# Swaps in a minibinder against the BTB domain of Root phototropism protein 2

Our target was the BTB domain of Root phototropism protein 2 from Arabidopsis thaliana: TDVVVEVGEANFSLHKFMLVAKSNYIRKLIMESKDSDVTRINLSDIPGGPEIFEKAAKFCYGVNFEITV

Our first baseline was a helical minibinder of 78 residues: SSSSSSEEEELIIAAFILIIMSDLDDKKEAKEIIKEAKKSGFTDEELIKLLDKAVDKFPALKKKYPDSIEKLKEIILE

This is the structural model for those sequences.
């Protein structure tokens, strides 16, 4: 994993490639980051908080997996 | 009890929220996601209902991103 997404008090360790392919919002946050190691971004403003983010992340990974297959 | 797409509906709702938050700067993202949902068997009407559910659940979306919601509806109905 190469990104940590903070949503409220929850943290999600994920892959930038999977998220940026499907979310311009997340891509913009990652590009604004100056981190040299693991990128950290904050999505605490997402409606529904960590529950909604987890589902959005599953969608990003599912769509990318389907495309690769 | 023969619903096979309940989890899929929840994922689509979450994806719509993320698209709306992006303010639809690039419509290509939304068009690709809608194409994938239609391949999975969702009709235009079902996708509009899912978008309405997302807005009903999170009214702040309409207050912050009213134009993005309308643009997404237009793309679904394309």

Let's begin with the site. The target offered a largely hydrophobic surface, formed by helical residues Y25, I52, A56 and F59 and a loop carrying I46, P47 and G48, with positive charges at K22 and K55. The binder met it mainly with its first two helices. Every structure here was predicted, and every verdict on binding was computed from those models rather than measured.

## S22H+E32Y+F58D

With S22H+E32Y+F58D, predicted binding was far weaker. In the baseline, binder S22 lay against target Y25, binder E32 formed a salt bridge with target K22, and binder F58 covered target P47, G48 and I52. The mutant could not be placed reliably. Crowding, a lost charge pair and a carboxylate on a nonpolar patch were all plausible causes, but we could not separate them.

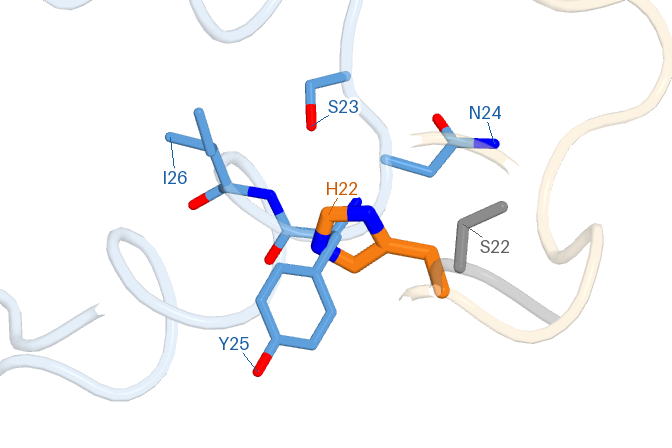
S22H overlaid on the baseline pose near target S23, N24, Y25 and I26, with the old side chain gray, the new one orange and target residues blue. The close-ups each come from a single predicted structure, whose polar contacts are dashed; the description keeps to bonds found in a majority of the models.

## A15P

A15P was predicted to be harmless, with no gain, so the baseline stayed. Proline touched target F59 just as alanine had. Along the binder's first helix, E10 gained target I52 and I17 gained target I46, while L11 lost target K58 and F59. Proline often disrupts helices, but here the model accommodated it.

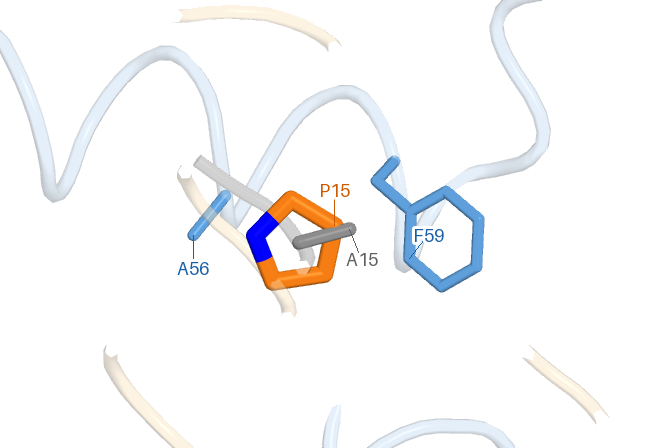
A15P beside target A56 and F59.

## E10Y+A14Q+E36A

The mutant E10Y+A14Q+E36A underperformed in silico by a wide margin and had no dependable bound arrangement. Binder E10 had formed a salt bridge with target K55, and binder A14 had nestled against target K55 and A56. Tyrosine removed the charge, and glutamine may have been too large. Binder E36 had touched target V63 near the like-charged target E66, but any relief of that repulsion failed to rescue the combination.

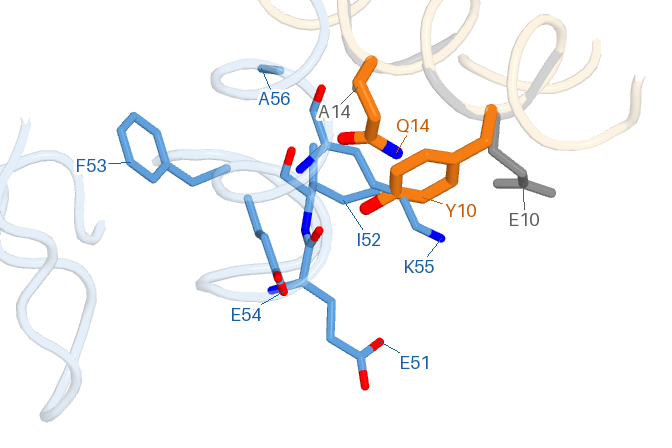
A14Q and E10Y superimposed on the baseline pose, alongside target residues E51 through A56.

## L18R

L18R was expected to be a much weaker binder. The leucine, on the binder's first helix, had rested on target A56, and with arginine no convincing complex emerged. The likely reason was that a long, charged side chain had been pushed into the hydrophobic middle of the interface, where shedding its water would be costly.

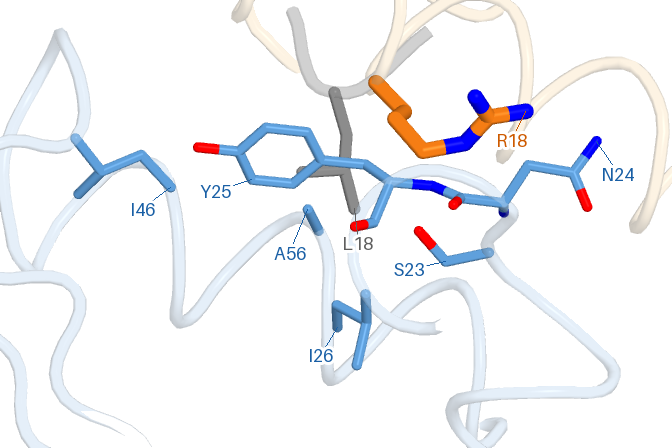
L18R among target Y25, I26, I46 and A56.

## E29R

Predicted binding was weaker with E29R. On the binder's second helix, glutamate had lain against target K22 and S23. Arginine kept the K22 contact and made hydrogen bonds to target N24 and the backbone of target A21. Why were new bonds not enough? Perhaps placing a positive charge beside the target's lysine cost more than they returned.

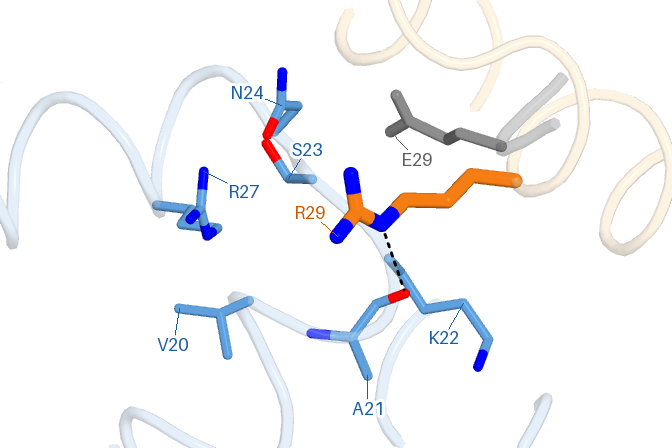
E29R with target A21, K22, S23 and N24.

## M21F

M21F was predicted to be harmful. The binder's methionine had spanned target Y25, I46 and P47, whereas phenylalanine kept the latter two and traded Y25 for target D45. Elsewhere, binder D26 reached target N24, and binder E10 lost its packing against target K55. A flexible side chain probably fitted between Y25 and the loop better than a rigid ring did.

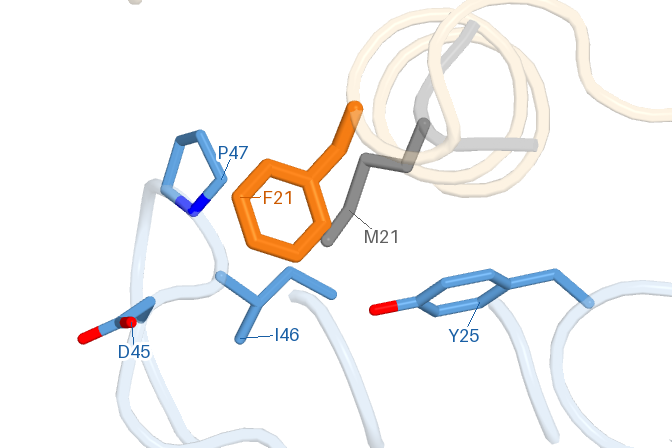
M21F near target Y25, D45, I46 and P47.

## I33V

I33V outperformed the starting design in silico and became the new baseline. Both side chains, on the binder's second helix, touched target F59, so the contacts did not explain the gain. Valine is one carbon smaller and may simply have sat more comfortably against the ring.

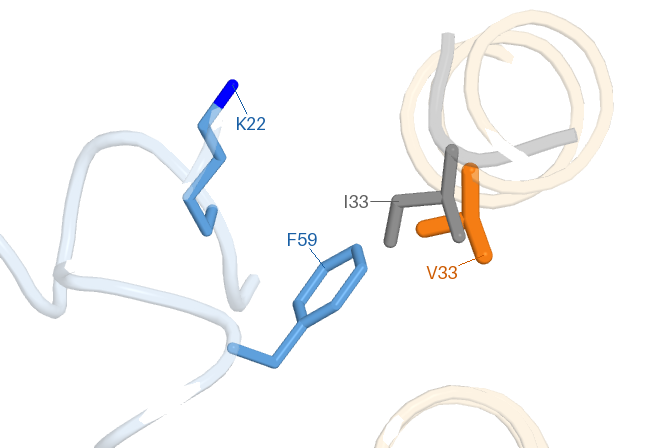
I33V next to target K22 and F59.

## F58V+L61G+E78Q

Against that new baseline, F58V+L61G+E78Q was predicted to be very harmful, and its position on the target became uncertain. Binder F58 and L61 had both leaned on target P47, with F58 also reaching target G48 and I52, while binder E78 had no regular partner. Stripping hydrophobic cover from the target's loop seemed the likeliest cause, although no swap was isolated.

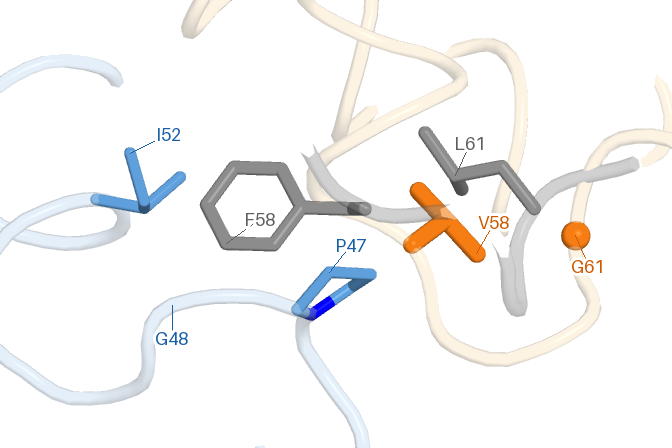
F58V and L61G mapped onto the baseline pose by target P47, G48 and I52.

## A15P+S40L+F58Y

A15P+S40L+F58Y performed about as well as the baseline in silico and was not kept. Binder P15 still met target F59, binder Y58 preserved the contacts with target P47, G48 and I52, and binder position 40 stayed off the target. Binder A14, I17 and E36 picked up target I52, I46 and F59, respectively, while binder L11 lost target K58. The added contacts brought no clear advantage.

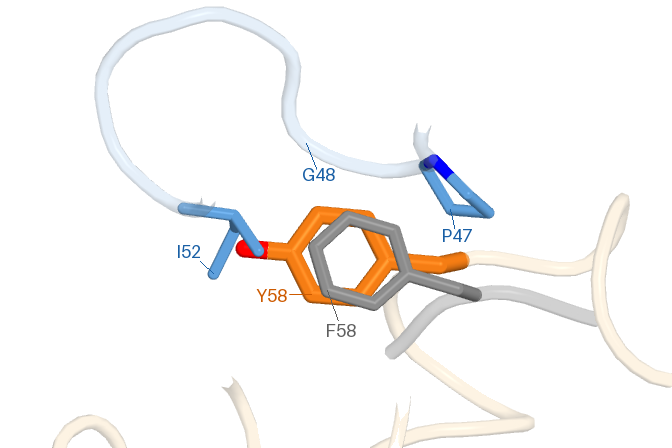
F58Y facing target P47, G48 and I52.

## I19L+V33I+F42L

The mutant I19L+V33I+F42L was expected to be a weaker binder. Binder positions 19 and 42 had no consistent target contact before or after, position 33 still touched target F59, and binder E29 slipped off target K22. Undoing the earlier valine swap could account for the decline, though the other two swaps may have contributed.

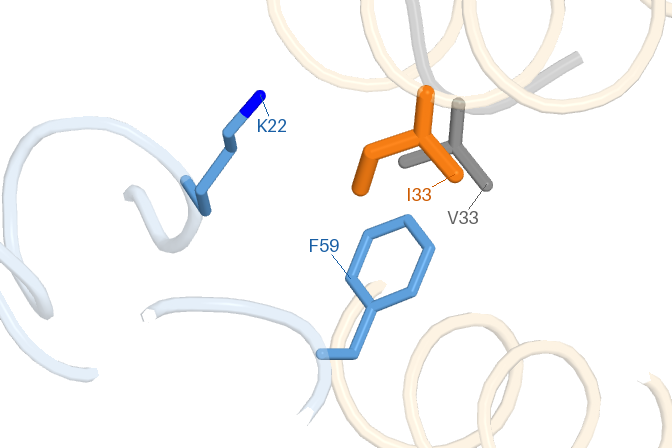
V33I with target K22 and F59.

## S3P+A15P+I19V

Predicted binding was stronger with S3P+A15P+I19V, and all three swaps joined I33V in the baseline. Of these three binder positions, only 15 touched the target, again at F59. Binder E10 and A14 gained target I52, and binder I12 reached target F65, while binder L11 and E29 let go of target K58 and K22, respectively.

The first helix seemed to have settled a little differently. Remember, though, that A15P alone had been neutral in the starting design, so the credit belonged to the combination.

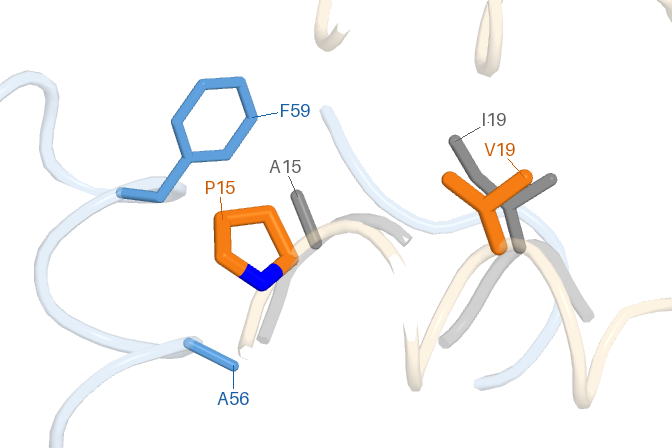
A15P and I19V, shown with target A56 and F59.

## E74K

E74K left predicted binding essentially unchanged and was not carried forward. Neither side chain at this position on the binder's fifth helix engaged the target, which probably explained why even a charge reversal mattered so little.

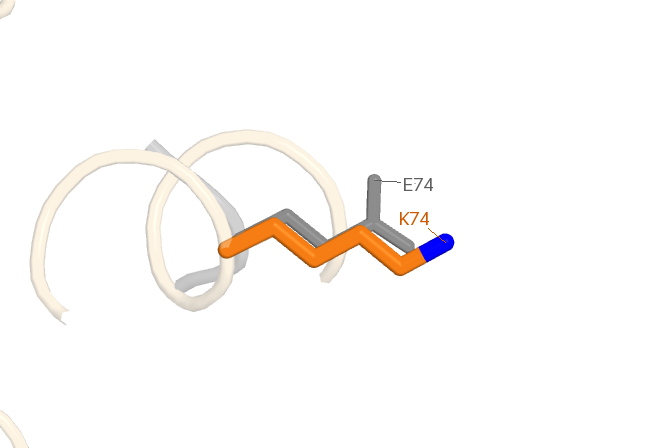
E74K, with no target residue near enough to show.

## S40L

S40L was predicted to be harmless, but it did not displace the baseline. Neither serine nor leucine, on the binder's second helix, held a lasting contact with the target. Binder E10 lost target I52 and binder E29 lost target S23, without evident cost.

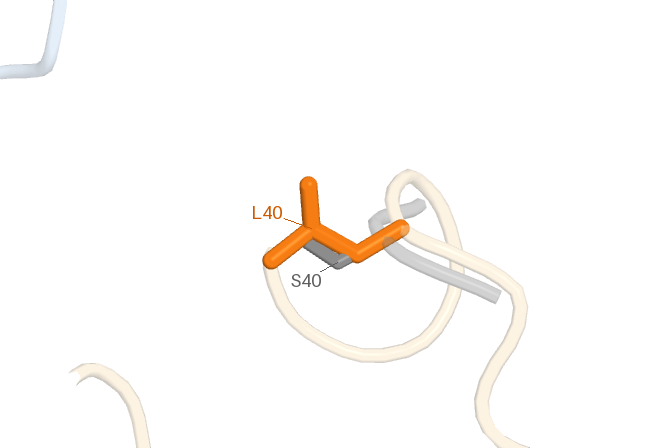
S40L, with no target residue within drawing range.

## S22F

S22F underperformed severely in silico. The binder's small serine had sat against target Y25, and with phenylalanine the model found no trustworthy placement. Most likely there was no room for a ring. That reading also fitted the earlier mutant with histidine here, but this time the swap stood alone.

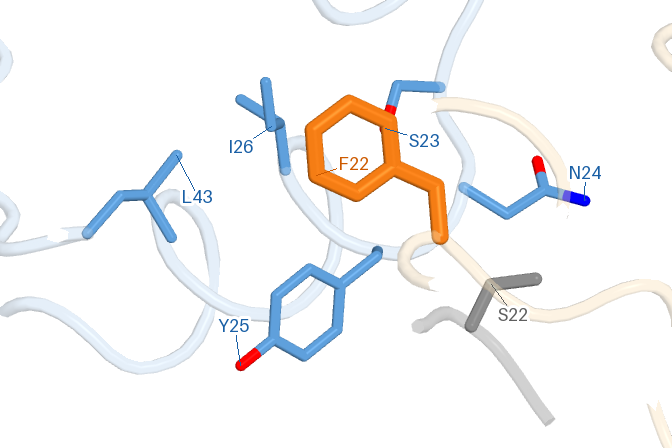
S22F set onto the baseline pose among target S23, N24, Y25, I26 and L43.

## S40L+F58Y+E74K

Together, S40L+F58Y+E74K roughly matched the baseline in silico, and none was retained. Binder L40 now reached target F65, binder Y58 covered target P47, G48 and I52 as phenylalanine had, and binder K74 remained uninvolved. Binder E10 and E29 again lost target I52 and S23, respectively.

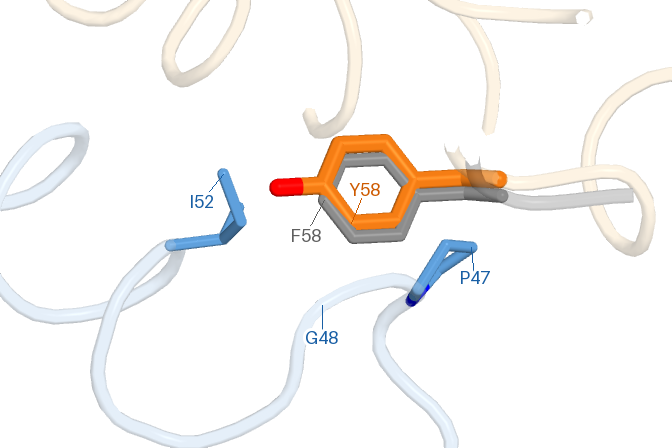
F58Y against target P47, G48 and I52.

## P3S+M21G+V33I

P3S+M21G+V33I was expected to be a far weaker binder, and it yielded no reliable complex. Two swaps restored starting residues, one at binder position 3, outside the interface, and one at 33, against target F59. The third deleted the binder side chain that had bridged target Y25 and I46. Glycine could both leave a gap and loosen the helix, but its share of the damage remained unknown.

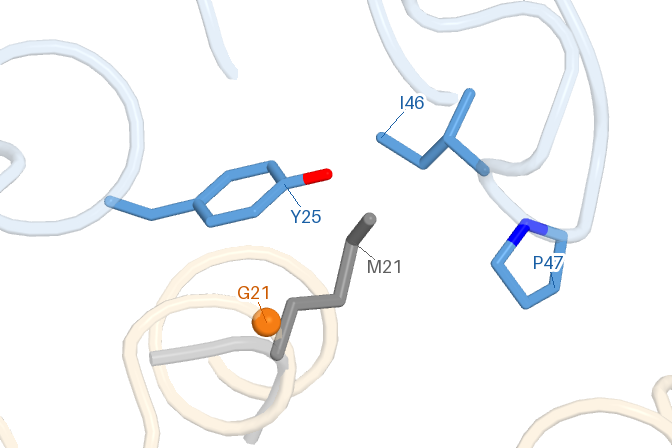
M21G overlaid on the baseline pose beside target Y25, I46 and P47.

## F58Y

On its own, F58Y was predicted to be harmless, and the baseline kept phenylalanine. Either ring in this binder loop lay over target P47, G48 and I52. That suggested the aromatic surface did the work, with the hydroxyl merely tolerated.

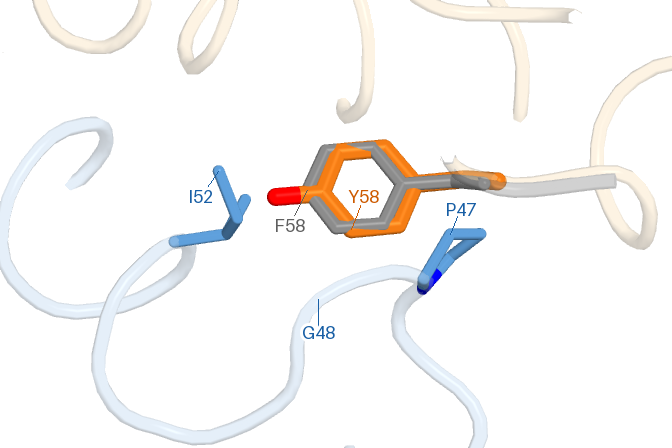
F58Y alongside target P47, G48 and I52.

## K28D

With K28D, predicted binding stayed about the same, and the swap was not adopted. This position on the binder's second helix had no stable target partner with either charge. Binder I12 lost target F65, and binder E32 lost its packing against target K22, though not its salt bridge.

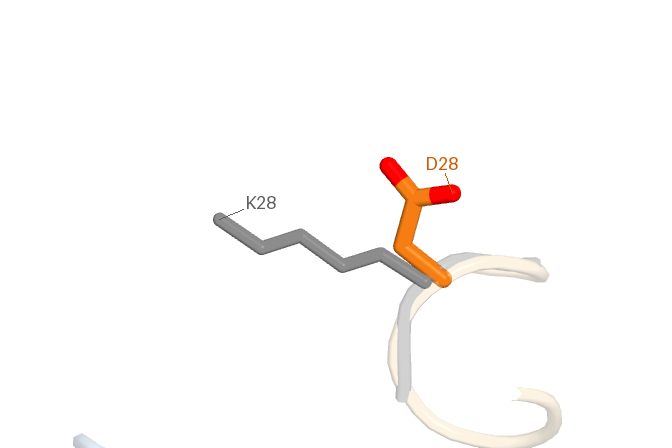
K28D, with no target residue close enough to appear.

## S3P+A15P+I19V+I33V

The best design carried S3P+A15P+I19V+I33V and far outperformed the start in silico: SSPSSSEEEELIIAPFILVIMSDLDDKKEAKEVIKEAKKSGFTDEELIKLLDKAVDKFPALKKKYPDSIEKLKEIILE

Its interface was modelled with confidence. The binder's first helix ran across the hydrophobic surface, its second met target F59 and the region around target K22, and binder F58 and L61 covered target P47.

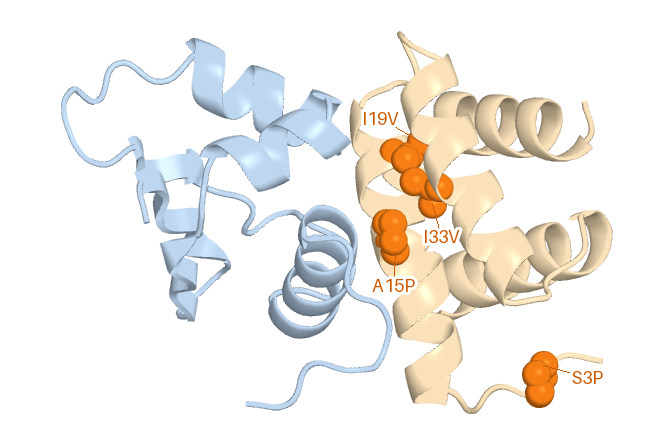
The whole final complex, with the target pale blue, the binder pale orange and the side chains from S3P+A15P+I19V+I33V as orange spheres.

So what did this target want? The predictions favored a closely fitted nonpolar center: binder A14, I17 and L18 against the surface formed by target I26, I46, I52 and A56, and a flexible methionine at binder position 21 between target Y25 and I46. They favored a small residue at binder position 22 and valine over isoleucine at 33. Alanine or proline served at binder position 15, and phenylalanine or tyrosine at 58, supported by L61.

Around that center, the favored design used acidic side chains. Binder E7 and E10 paired with target K55, binder D25 with target K28, and binder E32 with target K22, while binder E29 hydrogen-bonded to target N24.

As for what to avoid in the binder, single swaps argued against arginine at 18 or 29 and phenylalanine at 21 or 22. With less certainty, because those swaps came in groups, the predictions also disfavored enlarging A14, removing the acids at 10 and 32, and stripping hydrophobic bulk from 21, 58 and 61.